Researcher: The target is a PA2169 family four-helix-bundle protein from Pseudomonas: MIDRHETAKVLNGLVQTCKDGEEGFRTCAKAVLSPPLQELFEARAEECAASAEKLQSLVMELGDTPEDDTSIGGDMHRHWIDFKALVTGQNEKAILDECERGEDAAMEDYQKALDQPLPPAIREIVQVQYAGVIRNHGQIRALRESGRI

The starting design is a 74-residue minibinder: MSALRRRLRRFLRREARRIVRQYREELAGASEEIIEAFVEAGVKAFRKKLERRGLAGLFTREELREIFYEILRE

Backbone model:
């Protein structure tokens, strides 16, 4: 198993992933016109915020300072979403494409964290959050492919 | 100052590579307009991060753009 400091670093990477997800979904909500889709994205943003808070509390329990900011990549992605919304006239499929890109990145980050030999109690919490990301990704993909938007 | 600038440049280059990799399919064969929008989004993100750290003066906008274009040319 990796030590407490290395565990806190892995968790702080995921805090940043969750902050990126929270702000990403809020940006997607602003970029679309459909109220049901706006509500879905806001609910996903709240889930991401809750996940970040849980990870931050674990970082504090490990004796480290919790991350509280988004990544450069996530910040760039939100400006890119704004650009896509502008040039497509808020085309919902184009915005869902960007939501899926964000969820792909989150899935990759969780997979990399779970590849580390995390303490079992920490690993279980991370695994639960990863399952949620997988569900959210599947839902976004289904909306894209159904053409309902 | 020179050592800090070099460390930050290496960090920003790593971040730019990660970002470009994530958008590889979108950027393949993209128009100049699309590439410029991508670079401008990245420059805005770099500037925000540097401003929060009190380091905005270490790089001009043009230098930040060059970091992205160097990575895109790889």
């Amino acid at each position: 198993m990796i030590d407490r400091h290395e565990t806190a670093k892995v968790l702080n990477g995921l805090v940043q992933t969750c902050k990126d997800g929270e702000e990403g979904f809020r940006t997607c909500a602003k970029a679309v016109l459909s109220p049901p889709l706006q509500e879905l994205f806001e609910a996903r943003a709240e889930e991401c915020a809750a996940s970040a808070e849980k990870l931050q509390s674990l970082v504090m329990e490990l004796g480290d300072t919790p991350e509280d900011d988004t990544s450069i990549g996530g910040d760039m992605h939100r400006h890119w979403i704004d650009f896509k919304a502008l040039v497509t006239g808020q085309n919902e499929k184009a915005i869902l494409d960007e939501c899926e890109r964000g969820e792909d990145a989150a899935m990759e980050d969780y997979q990399k964290a779970l590849d580390q030999p995390l303490p079992p109690a920490i690993r279980e919490i991370v695994q639960v959050q990863y399952a949620g990301v997988i569900r959210n990704h599947g839902q976004i993909r289904a909306l894209r492919e159904s053409g309902r938007i | 100052m020179s050592a800090l600038r070099r460390r930050l440049r290496r960090f920003l280059r790593r971040e730019a590579r990660r970002i470009v990799r994530q958008y590889r399919e979108e950027l393949a064969g993209a128009s100049e307009e699309i590439i410029e929008a991508f670079v401008e989004a990245g420059v805005k993100a770099f500037r925000k991060k540097l401003e929060r750290r009190g380091l905005a003066g270490l790089f001009t906008r043009e230098e930040l753009r060059e970091i992205f274009y160097e990575i895109l040319r790889e």

How does it sit?

Modeller: Every structure and effect here is predicted, and none is measured. The binder's first two helices lie along a mostly hydrophobic strip formed by the target's Ile72, Met76, Trp80 and Phe83. Around it, salt bridges reach the target's Asp69, Asp75, Lys84 and Arg101.

Researcher: In the binder's first helix, Glu26 rests on target Trp80 and pairs with Lys84 and Arg101, close to the like-charged Glu98. How does E26W affect binding strength?

Modeller: Predicted strength decreases sharply, and the mutant has no reliable placement. Losing both salt bridges probably outweighs any relief from repulsion.

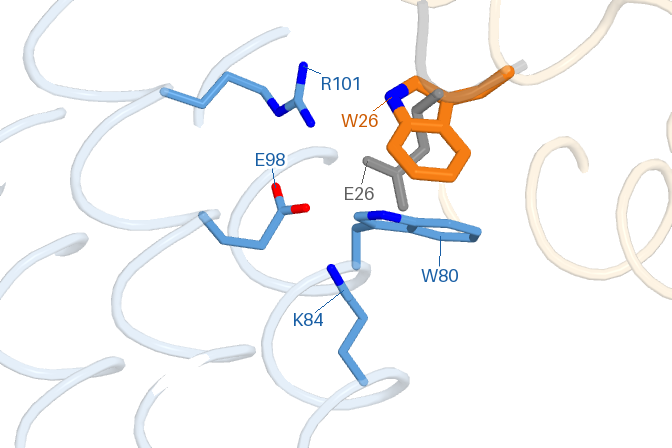
E26W beside target Trp80, Lys84, Glu98 and Arg101, with the old side chain gray, the new one orange and target residues blue. In every panel, a dashed line is a polar contact in that particular model; only those that persist from model to model count as bonds in the text.

Researcher: Phe38, in the binder's second helix, lies against target Met76 and Trp80. What does F38W do to the interaction?

Modeller: It tightens the modelled interaction, making this the best design so far. Tryptophan keeps both partners, and its larger ring may cover them better. Binder Phe68 now reaches target Met76, while binder Tyr23 and Ala41 leave it, and binder Ile19 leaves target Ile72.

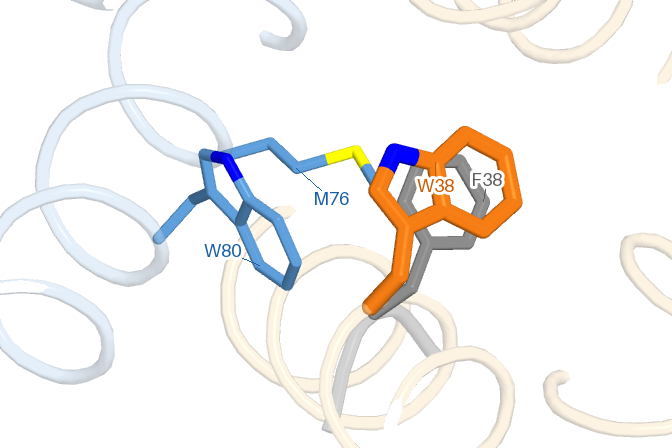
F38W with target Met76 and Trp80.

Researcher: Binder Ala45, in the second helix, nestles among target Ile72, Asp75 and Met76. A45T: keep or toss?

Modeller: Toss; predicted binding worsens greatly. No convincing complex emerges, which suggests there is too little room for a branched side chain.

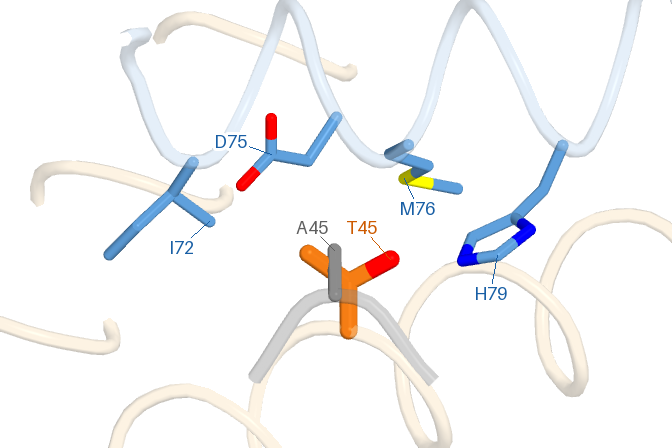
A45T with target Ile72, Asp75, Met76 and His79.

Researcher: Earlier in that helix, Ala37 touches target Phe83. Is A37E an upgrade over the best design so far?

Modeller: No, it's predicted to be a sideways move, so alanine stays. Glutamate keeps the contact, perhaps with its charge pointing into solvent.

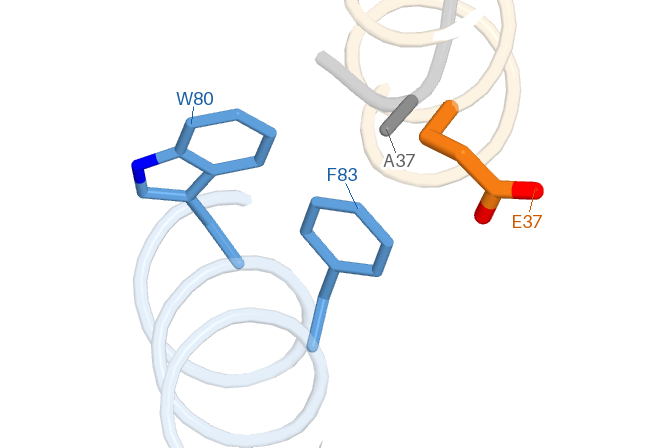
A37E with target Trp80 and Phe83.

Researcher: Binder Glu15, in the first helix, grazes target Ile72, and binder Ala45 meets target Ile72, Asp75 and Met76. Would switching to E15D+A45V improve binding?

Modeller: No, a large computed setback, with no dependable docking. Valine may crowd the site much as threonine would, though the shorter aspartate could contribute.

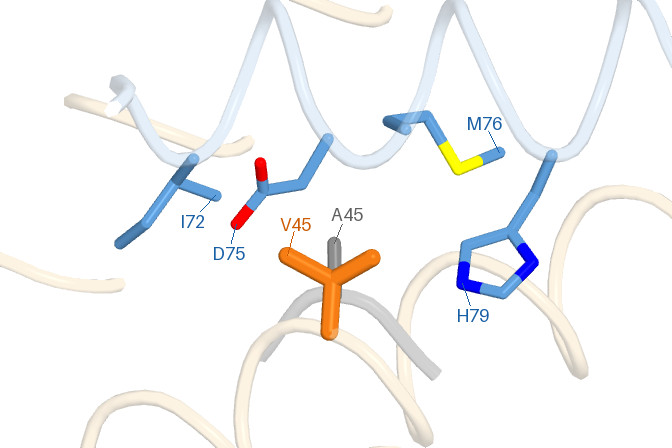
A45V with target Ile72, Asp75, Met76 and His79.

Researcher: Binder Gln22, in the first helix, has a backbone hydrogen bond with target Arg101. Is binding better after Q22M?

Modeller: It's predicted to be worse. Methionine keeps that bond and adds packing against the arginine, so the contacts don't explain the decline.

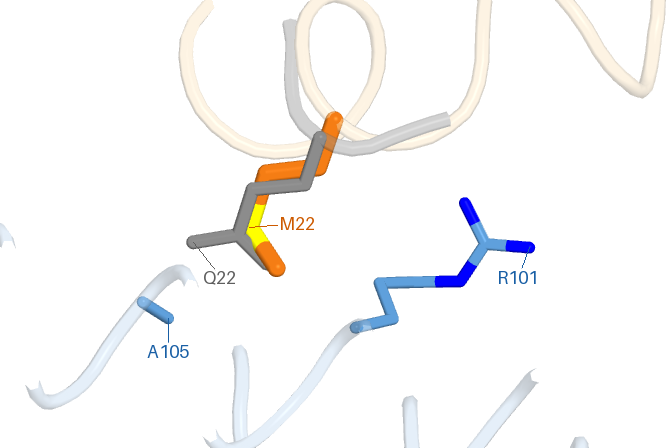
Q22M with target Arg101 and Ala105.

Researcher: In the binder's second helix, Trp38 covers target Met76 and Trp80, and Ala41 touches target His79. What is the impact of W38N+A41L?

Modeller: Expected binding strength falls steeply, and the binder's position becomes uncertain. Asparagine gives up a broad hydrophobic surface and leucine adds bulk, so either or both could be responsible.

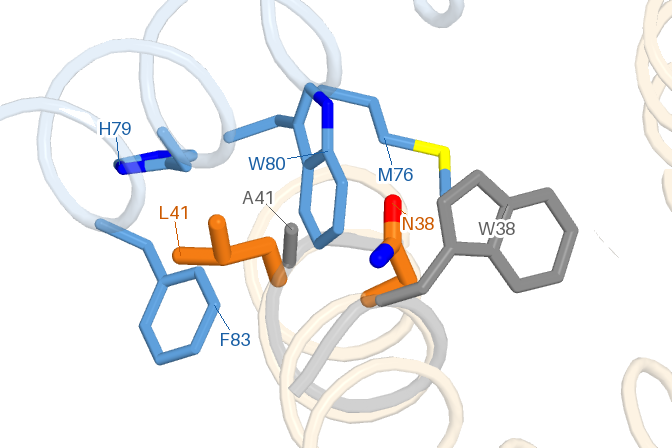
W38N+A41L laid onto the earlier design's pose, with target Met76, His79, Trp80 and Phe83.

Researcher: Say what Q22M+W38F does, given binder Gln22's bond to target Arg101 and binder Trp38's contacts with target Met76 and Trp80.

Modeller: It greatly loosens the predicted interaction. Those contacts persist and methionine leans on the arginine, but target Met76 trades binder Phe68 for Ala41. Each replacement is disfavored separately, and their costs seem to accumulate.

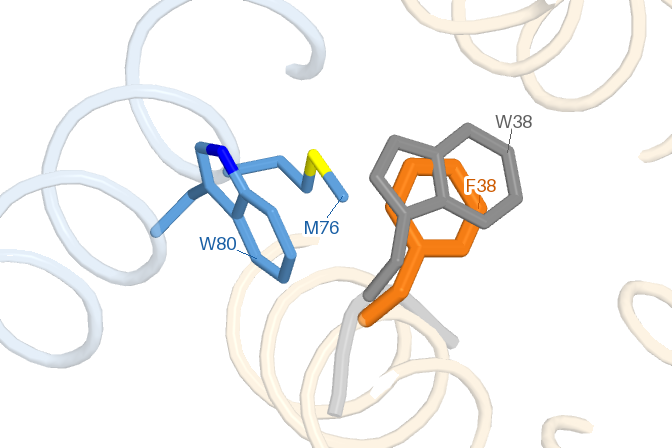
W38F with target Met76 and Trp80.

Researcher: W38F+Y69F changes that same tryptophan along with binder Tyr69, a third-helix residue with no lasting target contact. Keep or toss?

Modeller: Toss; modelled binding worsens. Binder Phe69 stays off the interface and Phe38 keeps both partners. Target Met76 regains binder Tyr23 and Ala41 but loses Phe68. The smaller ring at 38 is the likelier cause, although Y69F never appears alone.

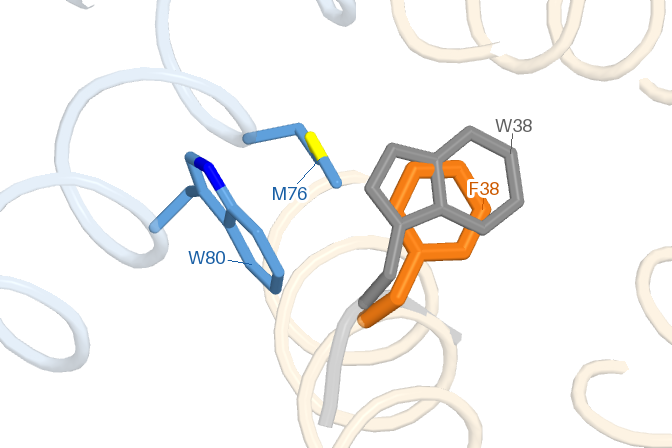
W38F beside target Met76 and Trp80.

Researcher: Binder Lys49, in the second helix, forms a salt bridge with target Asp69, hydrogen-bonds to Thr70's backbone and touches Ile72. Binder Phe68, in the third, meets target Met76. Is K49F+F68W an upgrade?

Modeller: Yes, a predicted upgrade, and it becomes the best design so far. Binder Phe49 gives up the polar links but keeps target Ile72, which binder Ile19 also regains. Binder Trp68 stays on target Met76. Fuller hydrophobic coverage may explain the gain, but neither replacement can be credited alone.

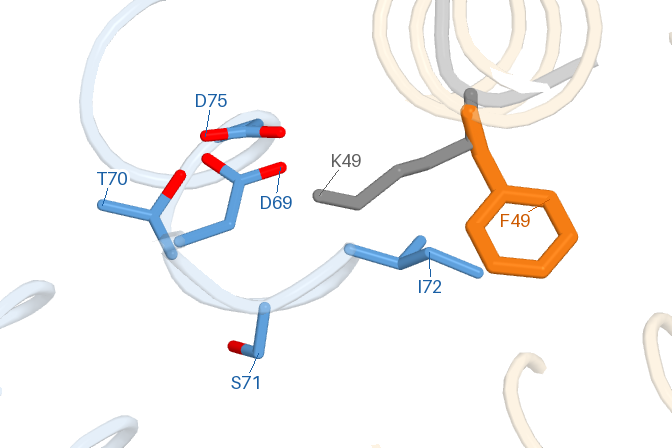
K49F with target Asp69, Thr70, Ser71, Ile72 and Asp75.

Researcher: In the binder's first helix, Leu12 brushes target Ile72 and Glu15 now rests against it. Would moving to L12Y+E15K improve things?

Modeller: No, a major predicted setback. Neither new residue holds a target contact, and binder Ile19 slips off target Ile72. Added bulk, reversed charge or both may displace this helix.

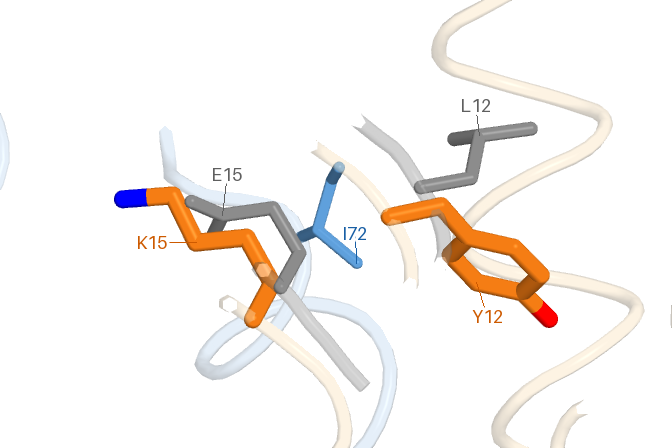
L12Y+E15K with target Ile72.

Researcher: Binder Arg61, in the third helix, has no consistent contact with the target. Is binding better after R61P, or not?

Modeller: Not better; it's essentially unchanged in the prediction, so arginine stays. Proline also sits clear of the target, and may be tolerated because it falls near the helix's start.

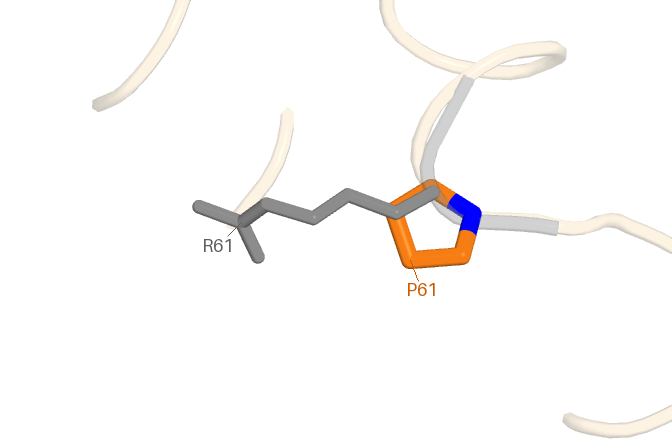
R61P, with no target residue close enough to draw.

Researcher: Binder Leu12 only skims target Ile72. What is the impact of L12I?

Modeller: Computed binding strength decreases. Isoleucine makes no stable contact, and binder Glu15 and Ile19 both lose target Ile72. Branching near the backbone may disturb how these neighbors sit.

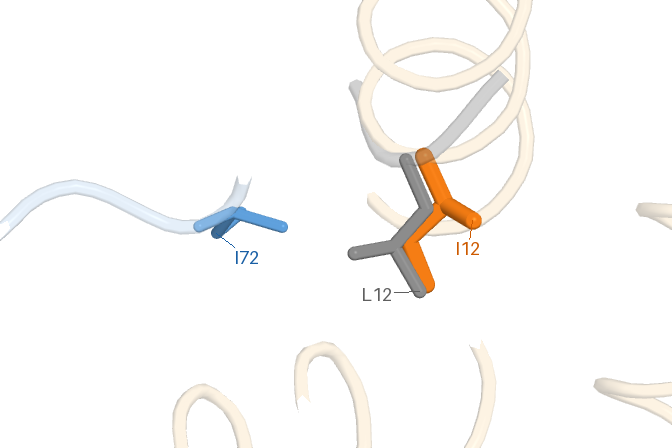
L12I with target Ile72.

Researcher: Further along that helix, Ile19 lies on target Ile72 and Gly73. What does I19W do to the interaction?

Modeller: It loosens the modelled interaction considerably. Tryptophan meets target Gly73, Met76 and His77 but not Ile72. Binder Tyr23 gains hydrogen bonds to target Glu98 and Arg101, and binder Ala41 reaches target Trp80. However, binder Glu15 and Arg52 lose their packing against target Ile72 and Asp69, respectively. The big ring may force a poorer fit despite the new contacts.

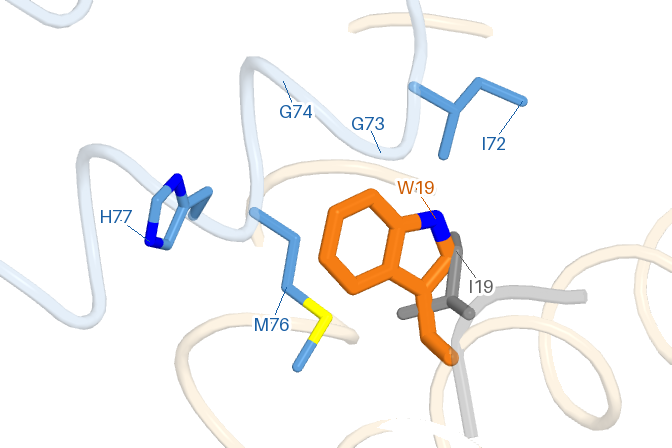
I19W with target Ile72, Gly73, Gly74, Met76 and His77.

Researcher: Back to binder Trp38, against target Met76 and Trp80. W38Y: keep or toss?

Modeller: Toss; expected binding worsens. Tyrosine touches the same pair but, like phenylalanine, probably fills the space less fully.

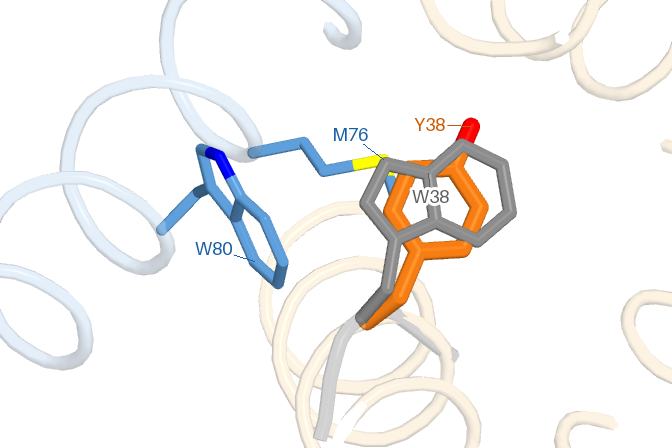
W38Y with target Met76 and Trp80.

Researcher: Binder Ile19 contacts target Ile72 and Gly73, and binder Phe49 shares that isoleucine. Is I19V+F49V an upgrade?

Modeller: No, a steep predicted downgrade. Binder Val19 only grazes target Gly73 and Met76, while binder Val49 still meets target Ile72. Shrinking both plausibly leaves this patch poorly covered, though their shares can't be separated.

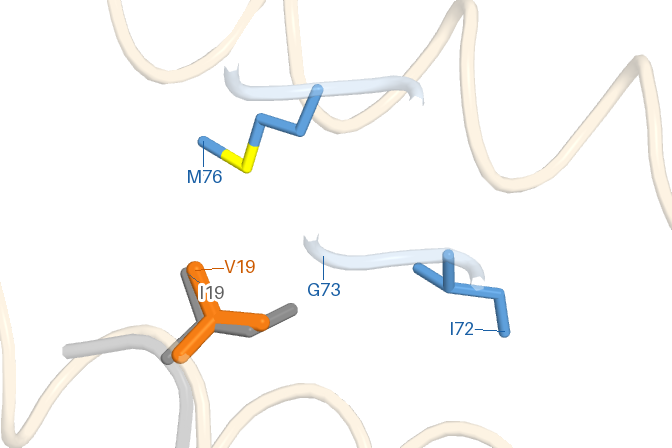
I19V with target Ile72, Gly73 and Met76.

Researcher: Would A45N, at the binder alanine tucked against target Ile72, Asp75 and Met76, improve on the best design so far?

Modeller: No, a severe setback in predicted binding, with no trustworthy arrangement of the pair. Asparagine is probably too large for the site.

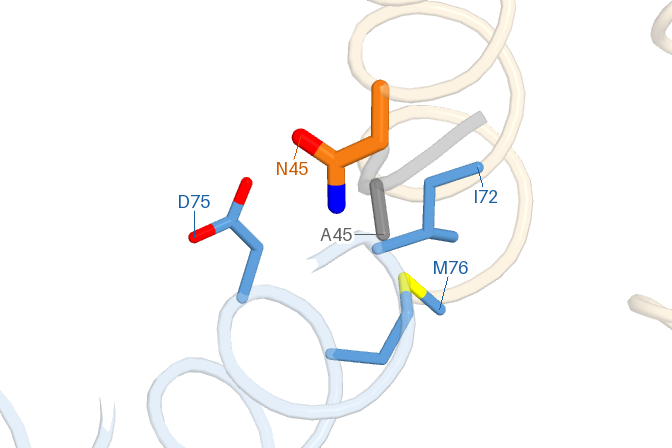
A45N with target Ile72, Asp75 and Met76.

Researcher: Binder Glu26 still bridges target Lys84 and Arg101, near Glu98. Is binding better after E26Y?

Modeller: It's computed to be far worse. Tyrosine lies against target Trp80, but both salt bridges vanish, as does binder Gln22's bond to target Arg101. As with tryptophan here, a ring seems a poor substitute for the charge.

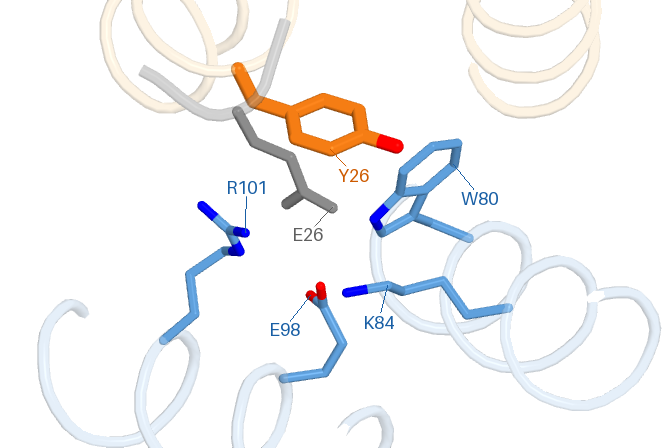
E26Y with target Trp80, Lys84, Glu98 and Arg101.

Researcher: Binder Gly42, in the second helix, makes glancing contact with target Met76. How does G42Y affect binding strength?

Modeller: Predicted strength drops sharply, and no well-defined complex forms. The ring probably has nowhere to fit.

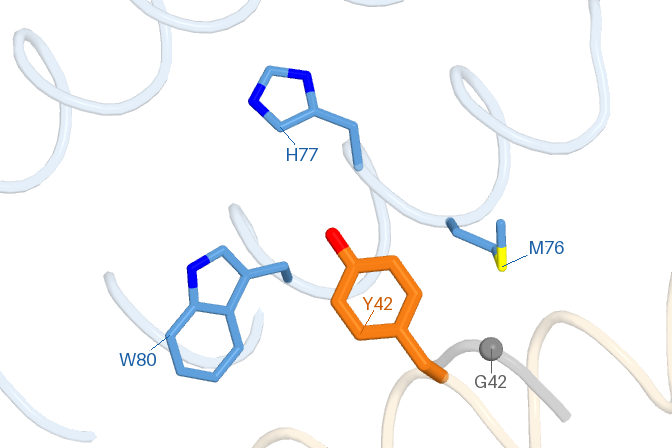
G42Y with target Met76, His77 and Trp80.

Researcher: Which design comes out best overall?

Modeller: The one carrying F38W+K49F+F68W, which has a confidently modelled interface and is predicted to bind far better than the start: MSALRRRLRRFLRREARRIVRQYREELAGASEEIIEAWVEAGVKAFRKFLERRGLAGLFTREELREIWYEILRE

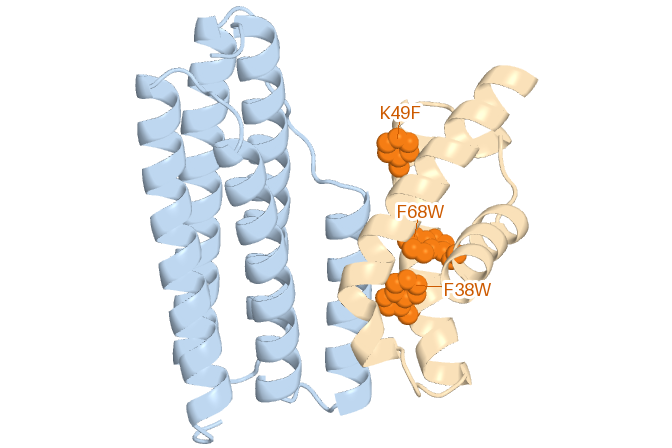
The final complex, with the target pale blue, the binder pale orange and side chains that differ from the start as orange spheres.

Researcher: What does this target want from a binder?

Modeller: The predictions favor close hydrophobic coverage of the target's Ile72, Met76 and Trp80. On the binder, that means tryptophan at 38 over phenylalanine or tyrosine, with Phe49 and Trp68 supported as a pair. They also favor keeping binder Leu12 and Ile19 around target Ile72, where even a swap between isomers can cost packing.

Where the second helix approaches the target, they favor the binder's tiny Gly42 and Ala45. At the edge, they favor binder Glu26's negative charge facing target Lys84 and Arg101, and glutamine over methionine at 22. Binder Lys48 and Arg52 retain salt bridges to target Asp75 and Asp69, though no mutant tests them. Binder positions 37 and 61 each tolerate the one replacement tried.

The predictions argue against adding bulk at binder positions 42 and 45, putting tryptophan at 19, or trading the charge at 26 for an aromatic ring, even when a change brings new contacts.